Shaping a minibinder against an AraC family regulator

The target is an AraC family transcriptional regulator from Eubacteriales, or possibly one domain of it. Its binding site consists mostly of β-strands, one of which offers an exposed edge to an 82-residue minibinder. Every structure and effect on binding described here comes from computation, not experiment.

Target sequence: MMFKGIGRTFSTENDQQYETIGAFWDELAAKYGRANLQGLGYGWTNRSIEYVIGLIDGEIDGADRTVELPDTGWVTVRGKTADLGKIYEKIYQEGRLSNEIERFTDSGDCEIMYRR

Starting binder sequence: MTAYEAALRLLDFAERSYAEYRDDPEFRRFIRRARREVERQEEAGVLRPIEVRYRSRDGRLTLVFRLSEDGTAVLDARRRDD

Initially, the binder's third strand pairs with the target's edge from Asp64 to Glu68, and its first helix lies alongside. Substitutions always refer to the binder, and each step modifies the current lead, the best design so far.

The first step, A73E, alters a third-strand alanine whose backbone hydrogen-bonds to target Glu68. In terms of predicted binding, it is a large step backward from the starting design. No reliable complex emerges, perhaps because glutamate brings bulk and a like charge close to Glu68.

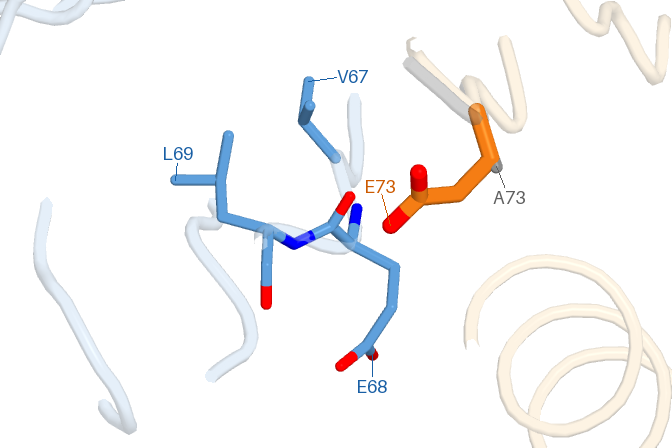
A73E overlaid on the earlier design's pose near target Val67, Glu68 and Leu69, with the old side chain gray, the new one orange and target residues blue. Only one of the repeated predictions is pictured each time, with dashes for its possible hydrogen bonds; some don't hold up in repeat predictions, and the text doesn't count them.

On the same strand, D76T replaces an aspartate that packs against target Arg65 in a salt bridge. Binding-wise, the variant is predicted to be improved, and it becomes the current lead. Thr76 only grazes target Asp64 and Arg65, and binder Val74 loses touch with Arg65. Threonine's preference for β-strands may outweigh the lost salt bridge.

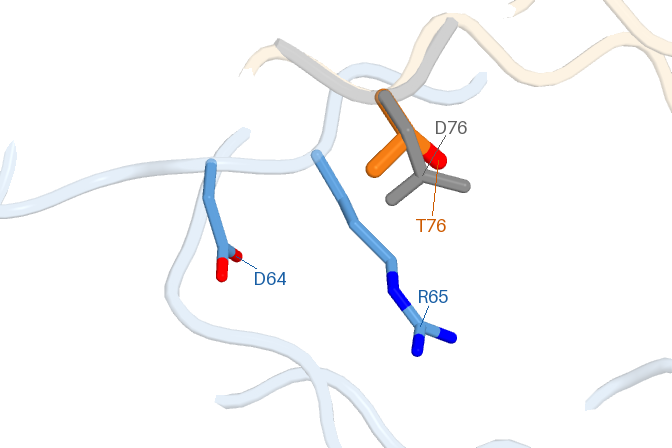
D76T beside target Asp64 and Arg65.

S17R/P49E changes a first-helix serine and a loop proline, neither in steady contact with the target. Relative to the current lead, the pair seems to favor the modelled complex, and both are kept. Arg17 forms a salt bridge with target Glu59, binder Arg9 recovers one with target Glu68, and Glu49 makes no lasting contact. Charge pairing is a plausible cause, although the two substitutions cannot be separated.

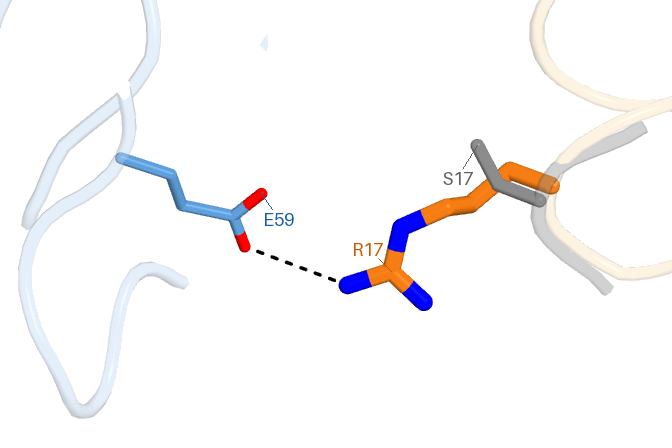
S17R with target Glu59.

A73M/A77R replaces two third-strand alanines whose backbones bond to target Glu68 and Asp64, respectively. Against the target, the variant is computed to perform far worse than the current lead. It finds no dependable pose. As with glutamate, a long side chain at 73 may not fit, though this step alone cannot assign blame.

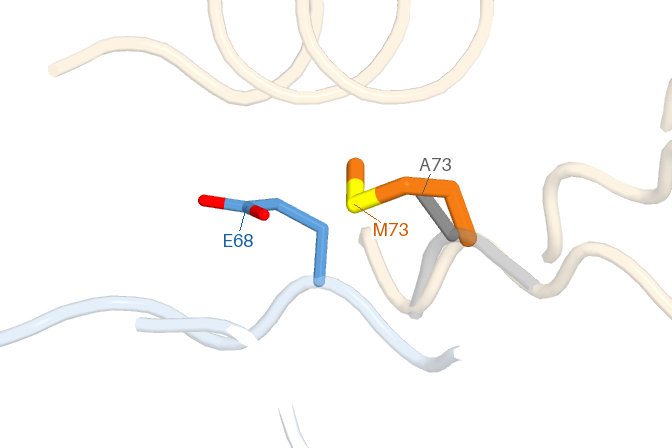
A73M next to target Glu68.

In the first helix, L10P replaces a leucine resting on target Thr66. Taken alone, the variant is expected to bind less tightly than the current lead. Pro10 lies against target Glu68 instead, binder Met1 leaves that residue, and binder Thr72 loses its hydrogen bond to target Asn99. Proline lacks a backbone NH and probably distorts the helix.

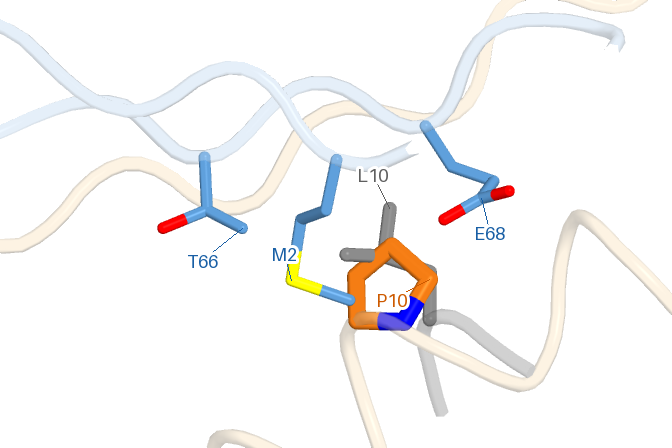
L10P among target Met2, Thr66 and Glu68.

A6N/L10I changes the same leucine along with Ala6, a helix residue touching target Glu68. For predicted binding, this is a step backward. Asn6 still meets Glu68 and Ile10 spans target Thr66, Val67 and Glu68, but the same binder Met1 and Thr72 contacts disappear. Both new residues suit a helix less well than the originals, which may offset the broader packing.

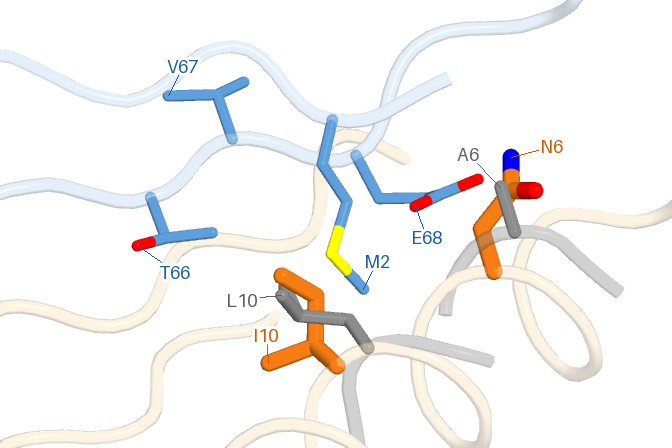
A6N/L10I with target Met2, Thr66, Val67 and Glu68.

L75T alters a third-strand leucine that pairs through its backbone with target Thr66. Modelled binding is impaired. The backbone bond survives, so the contacts do not explain the loss; leucine may help pack the binder's own core.

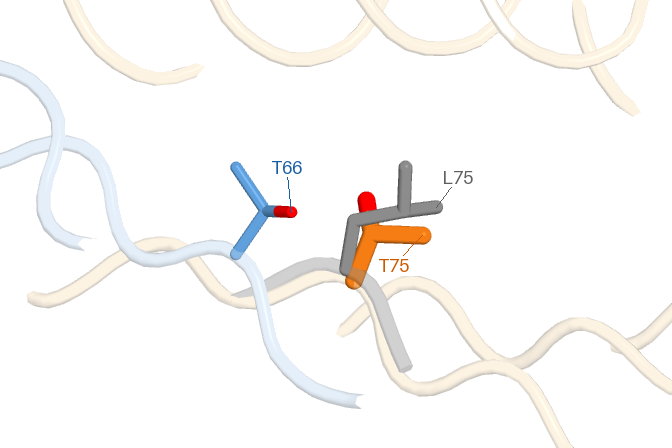
L75T opposite target Thr66.

F13I/D70K replaces a first-helix phenylalanine lying across target Met2, Lys4 and Thr66, and a loop aspartate touching target Ser98. The pair seems to strongly disfavor complex formation in the model. No convincing arrangement is found. Losing the broad aromatic ring could be responsible, as could placing a positive charge near target Arg115.

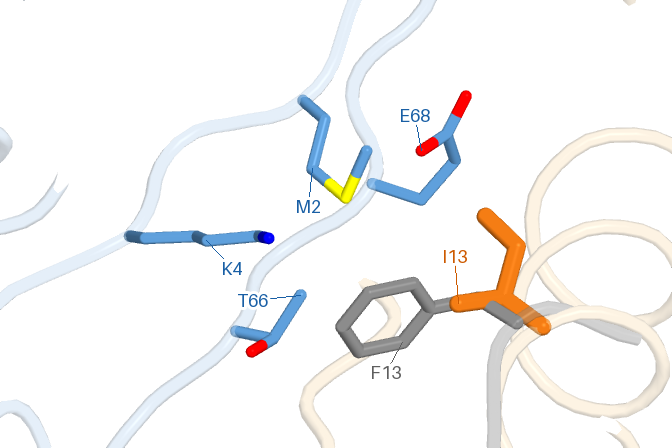
F13I with target Met2, Lys4, Thr66 and Glu68.

L10H/A73H puts histidines in place of the leucine on target Thr66 and the alanine paired with target Glu68. The variant is predicted to perform far worse than the current lead. Its placement is uncertain, and either polar ring might crowd the region where helix and strand meet the target.

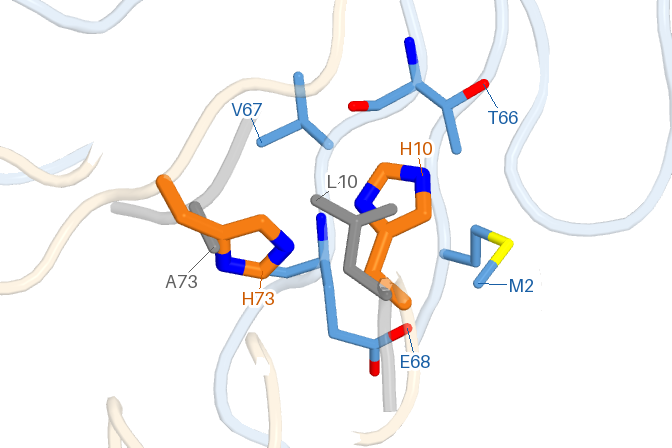
L10H/A73H overlaid on the earlier design's pose near target Met2, Thr66, Val67 and Glu68.

V74N changes a third-strand valine nestled against target Tyr42 and Val67. By the calculation, the variant may well bind less tightly than the current lead. Asn74 keeps both neighbors and adds target Arg65, while binder Asp70 and Thr76 gain hydrogen bonds to the target's Gly43 backbone and Arg65, respectively. These apparently fail to compensate for a polar amide on a hydrophobic patch.

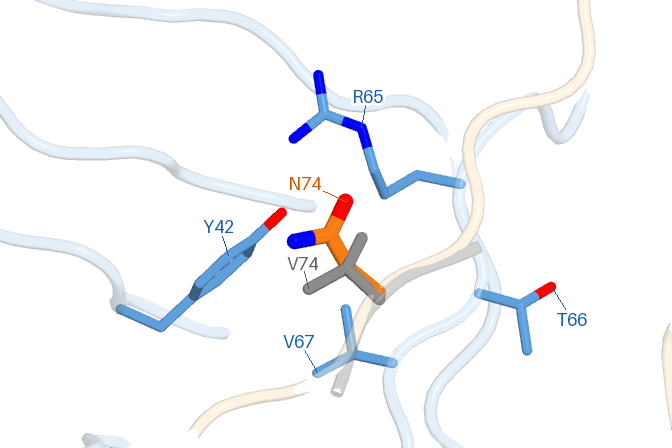
V74N among target Tyr42, Arg65, Thr66 and Val67.

F13L/D70P revisits the phenylalanine on target Met2, Lys4 and Thr66 and the aspartate by target Ser98. In terms of predicted binding, it is a large setback. Leu13 reaches only Met2, and Pro70 merely brushes target Ser98 and Arg115. Binder Thr76 settles against target Arg65, but binder Arg17 approaches the like-charged Lys4. Reduced coverage at 13 probably contributes, although the proline may too.

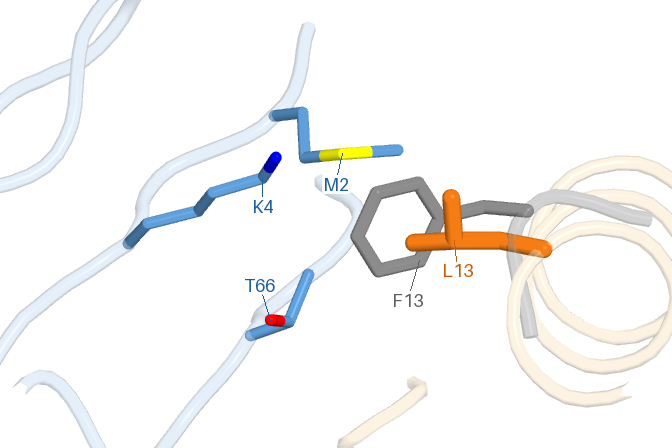
F13L facing target Met2, Lys4 and Thr66.

M1Y/F13R changes that phenylalanine together with the binder's N-terminal methionine, which rests on target Glu68. Computed binding is severely impaired. The model cannot place the binder reliably. Repulsion between Arg13 and target Lys4 is one possibility, but the tyrosine's effect is unknown.

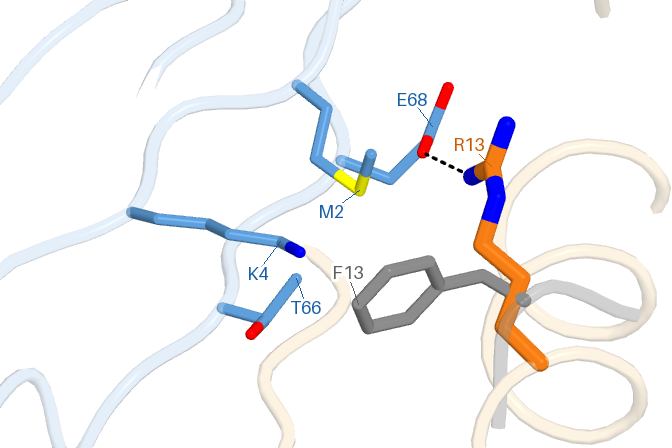
F13R with target Met2, Lys4, Thr66 and Glu68.

R33E/A77R combines a second-helix position that has no steady target contact with the alanine backbone-paired to target Asp64. The pair seems to favor the predicted complex, and it defines the new lead. Arg77 preserves the pairing, packs against Asp64 and hydrogen-bonds to the backbone of target Ala63. Glu33 stays out of contact, and binder Arg9 loses its salt bridge. Arg77 plausibly secures the strand's end, though Glu33 could help indirectly. Its acceptance here points to methionine as the liability in A73M/A77R.

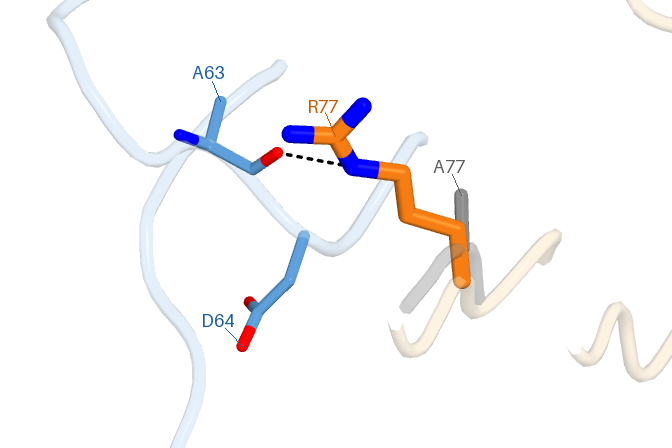
A77R beside target Ala63 and Asp64.

V74T/R77V replaces the valine on target Tyr42 and Val67 and the arginine engaging target Ala63 and Asp64. The variant is computed to perform far worse than the current lead. Thr74 retains its neighbors and Val77 still engages Asp64, but the Ala63 bond is lost, while binder Arg9 regains its salt bridge. Polarity at 74 and the shorter reach at 77 may both cost something.

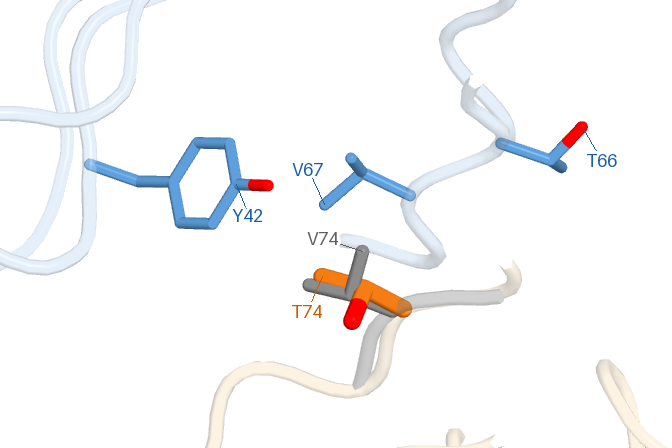
V74T with target Tyr42, Thr66 and Val67.

D70V/R77H changes the same arginine and the loop aspartate, now only skimming target Ser98 and Arg115. The variant is expected to bind about as tightly as the current lead, which is retained. His77 keeps the Asp64 contacts, packs on target Arg65 and trades the Ala63 bond for one to target Thr66. Binder Arg78 forms a salt bridge with Asp64 and binder Val74 touches Arg65, whereas Val70 makes no steady contact and binder Thr72 releases target Asn99. Gains and losses may simply cancel.

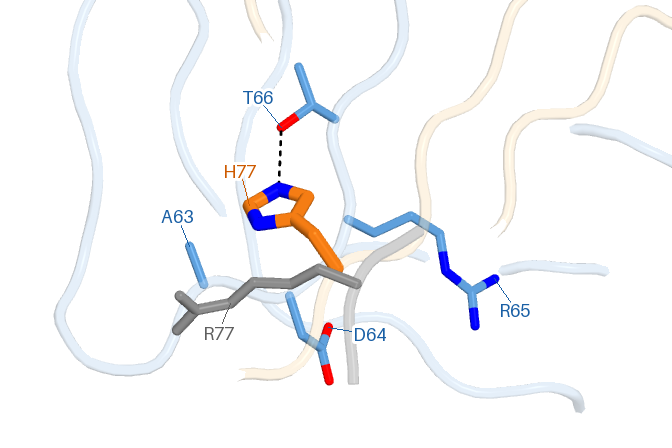
R77H among target Ala63, Asp64, Arg65 and Thr66.

R9D/L10V alters two first-helix neighbors, an arginine just touching target Glu68 and the leucine on target Thr66. For predicted binding, it is a large step backward. Asp9 brings a negative charge near Glu68, Val10 packs there instead of on Thr66, and the bond from binder Thr72 to target Asn99 disappears. Repulsion and poorer helix packing are both likely contributors.

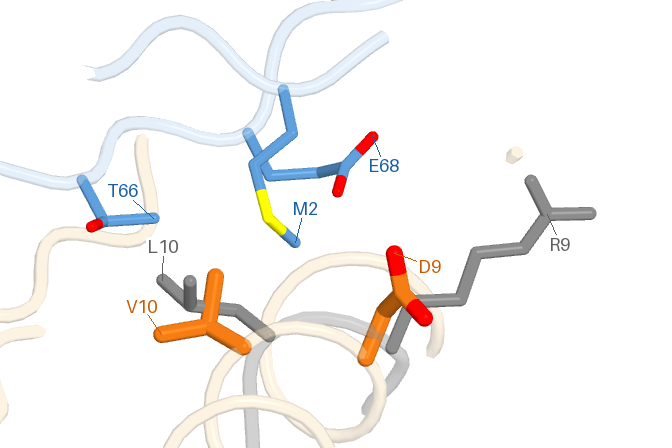
R9D/L10V with target Met2, Thr66 and Glu68.

T72V replaces the third-strand threonine that packs against target Tyr42 and hydrogen-bonds to target Asn99. Modelled binding is impaired. Val72 makes only glancing contact with target Tyr42, Val67 and Asn99. Since valine is nearly the same shape as threonine, the missing hydroxyl is the likely cause.

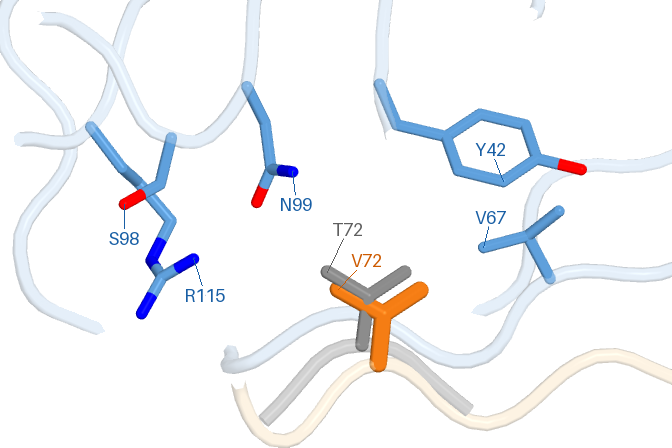
T72V near target Tyr42, Val67, Ser98, Asn99 and Arg115.

S68Y changes a second-strand serine that has no steady target contact. Relative to the current lead, it seems to strongly favor the computed complex, and it is kept. Tyr68 packs against target Tyr42 and Gly43. Binder Met1 also gains backbone hydrogen bonds to target Asp71, and binder Leu10 extends its packing to target Glu68. The ring probably covers previously unused surface, where glycine's lack of a side chain allows a close approach.

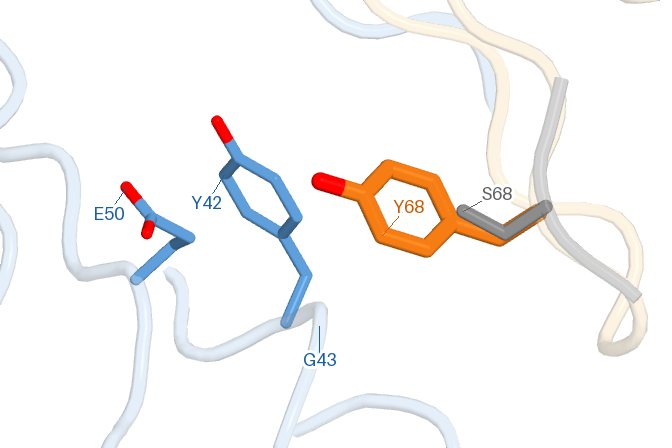
S68Y with target Tyr42, Gly43 and Glu50.

The best design overall therefore carries S17R/R33E/P49E/S68Y/D76T/A77R. It has a confidently modelled interface and is predicted to bind far better than the starting design.

Final binder sequence: MTAYEAALRLLDFAERRYAEYRDDPEFRRFIREARREVERQEEAGVLREIEVRYRSRDGRLTLVFRLYEDGTAVLTRRRRDD

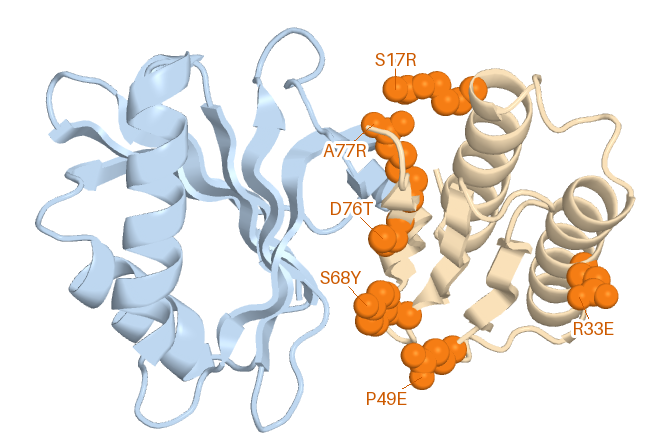
The final complex, with the target pale blue, the binder pale orange and side chains that differ from the start shown as orange spheres.

The predictions favor a binder that pairs positions 73, 75 and 77 with the backbone of target Glu68, Thr66 and Asp64. Along that strand, they prefer a small alanine at 73, leucine at 75, threonine over aspartate at 76, and a hydrogen-bonding side chain such as arginine, or perhaps histidine, at 77. Around target Tyr42, they favor an aromatic ring at binder position 68, hydrophobic valine at 74, and a hydroxyl at 72 that reaches target Asn99. In the helix, leucine at 10 and phenylalanine at 13 appear best for covering target Thr66 and, for the ring, Met2 and Lys4, though most of that evidence comes from paired substitutions. The models argue against bulk at 73, polarity at 74, proline within the helix and like charges near target Glu68 or Lys4, and they suggest that extra contacts alone do not make a better design.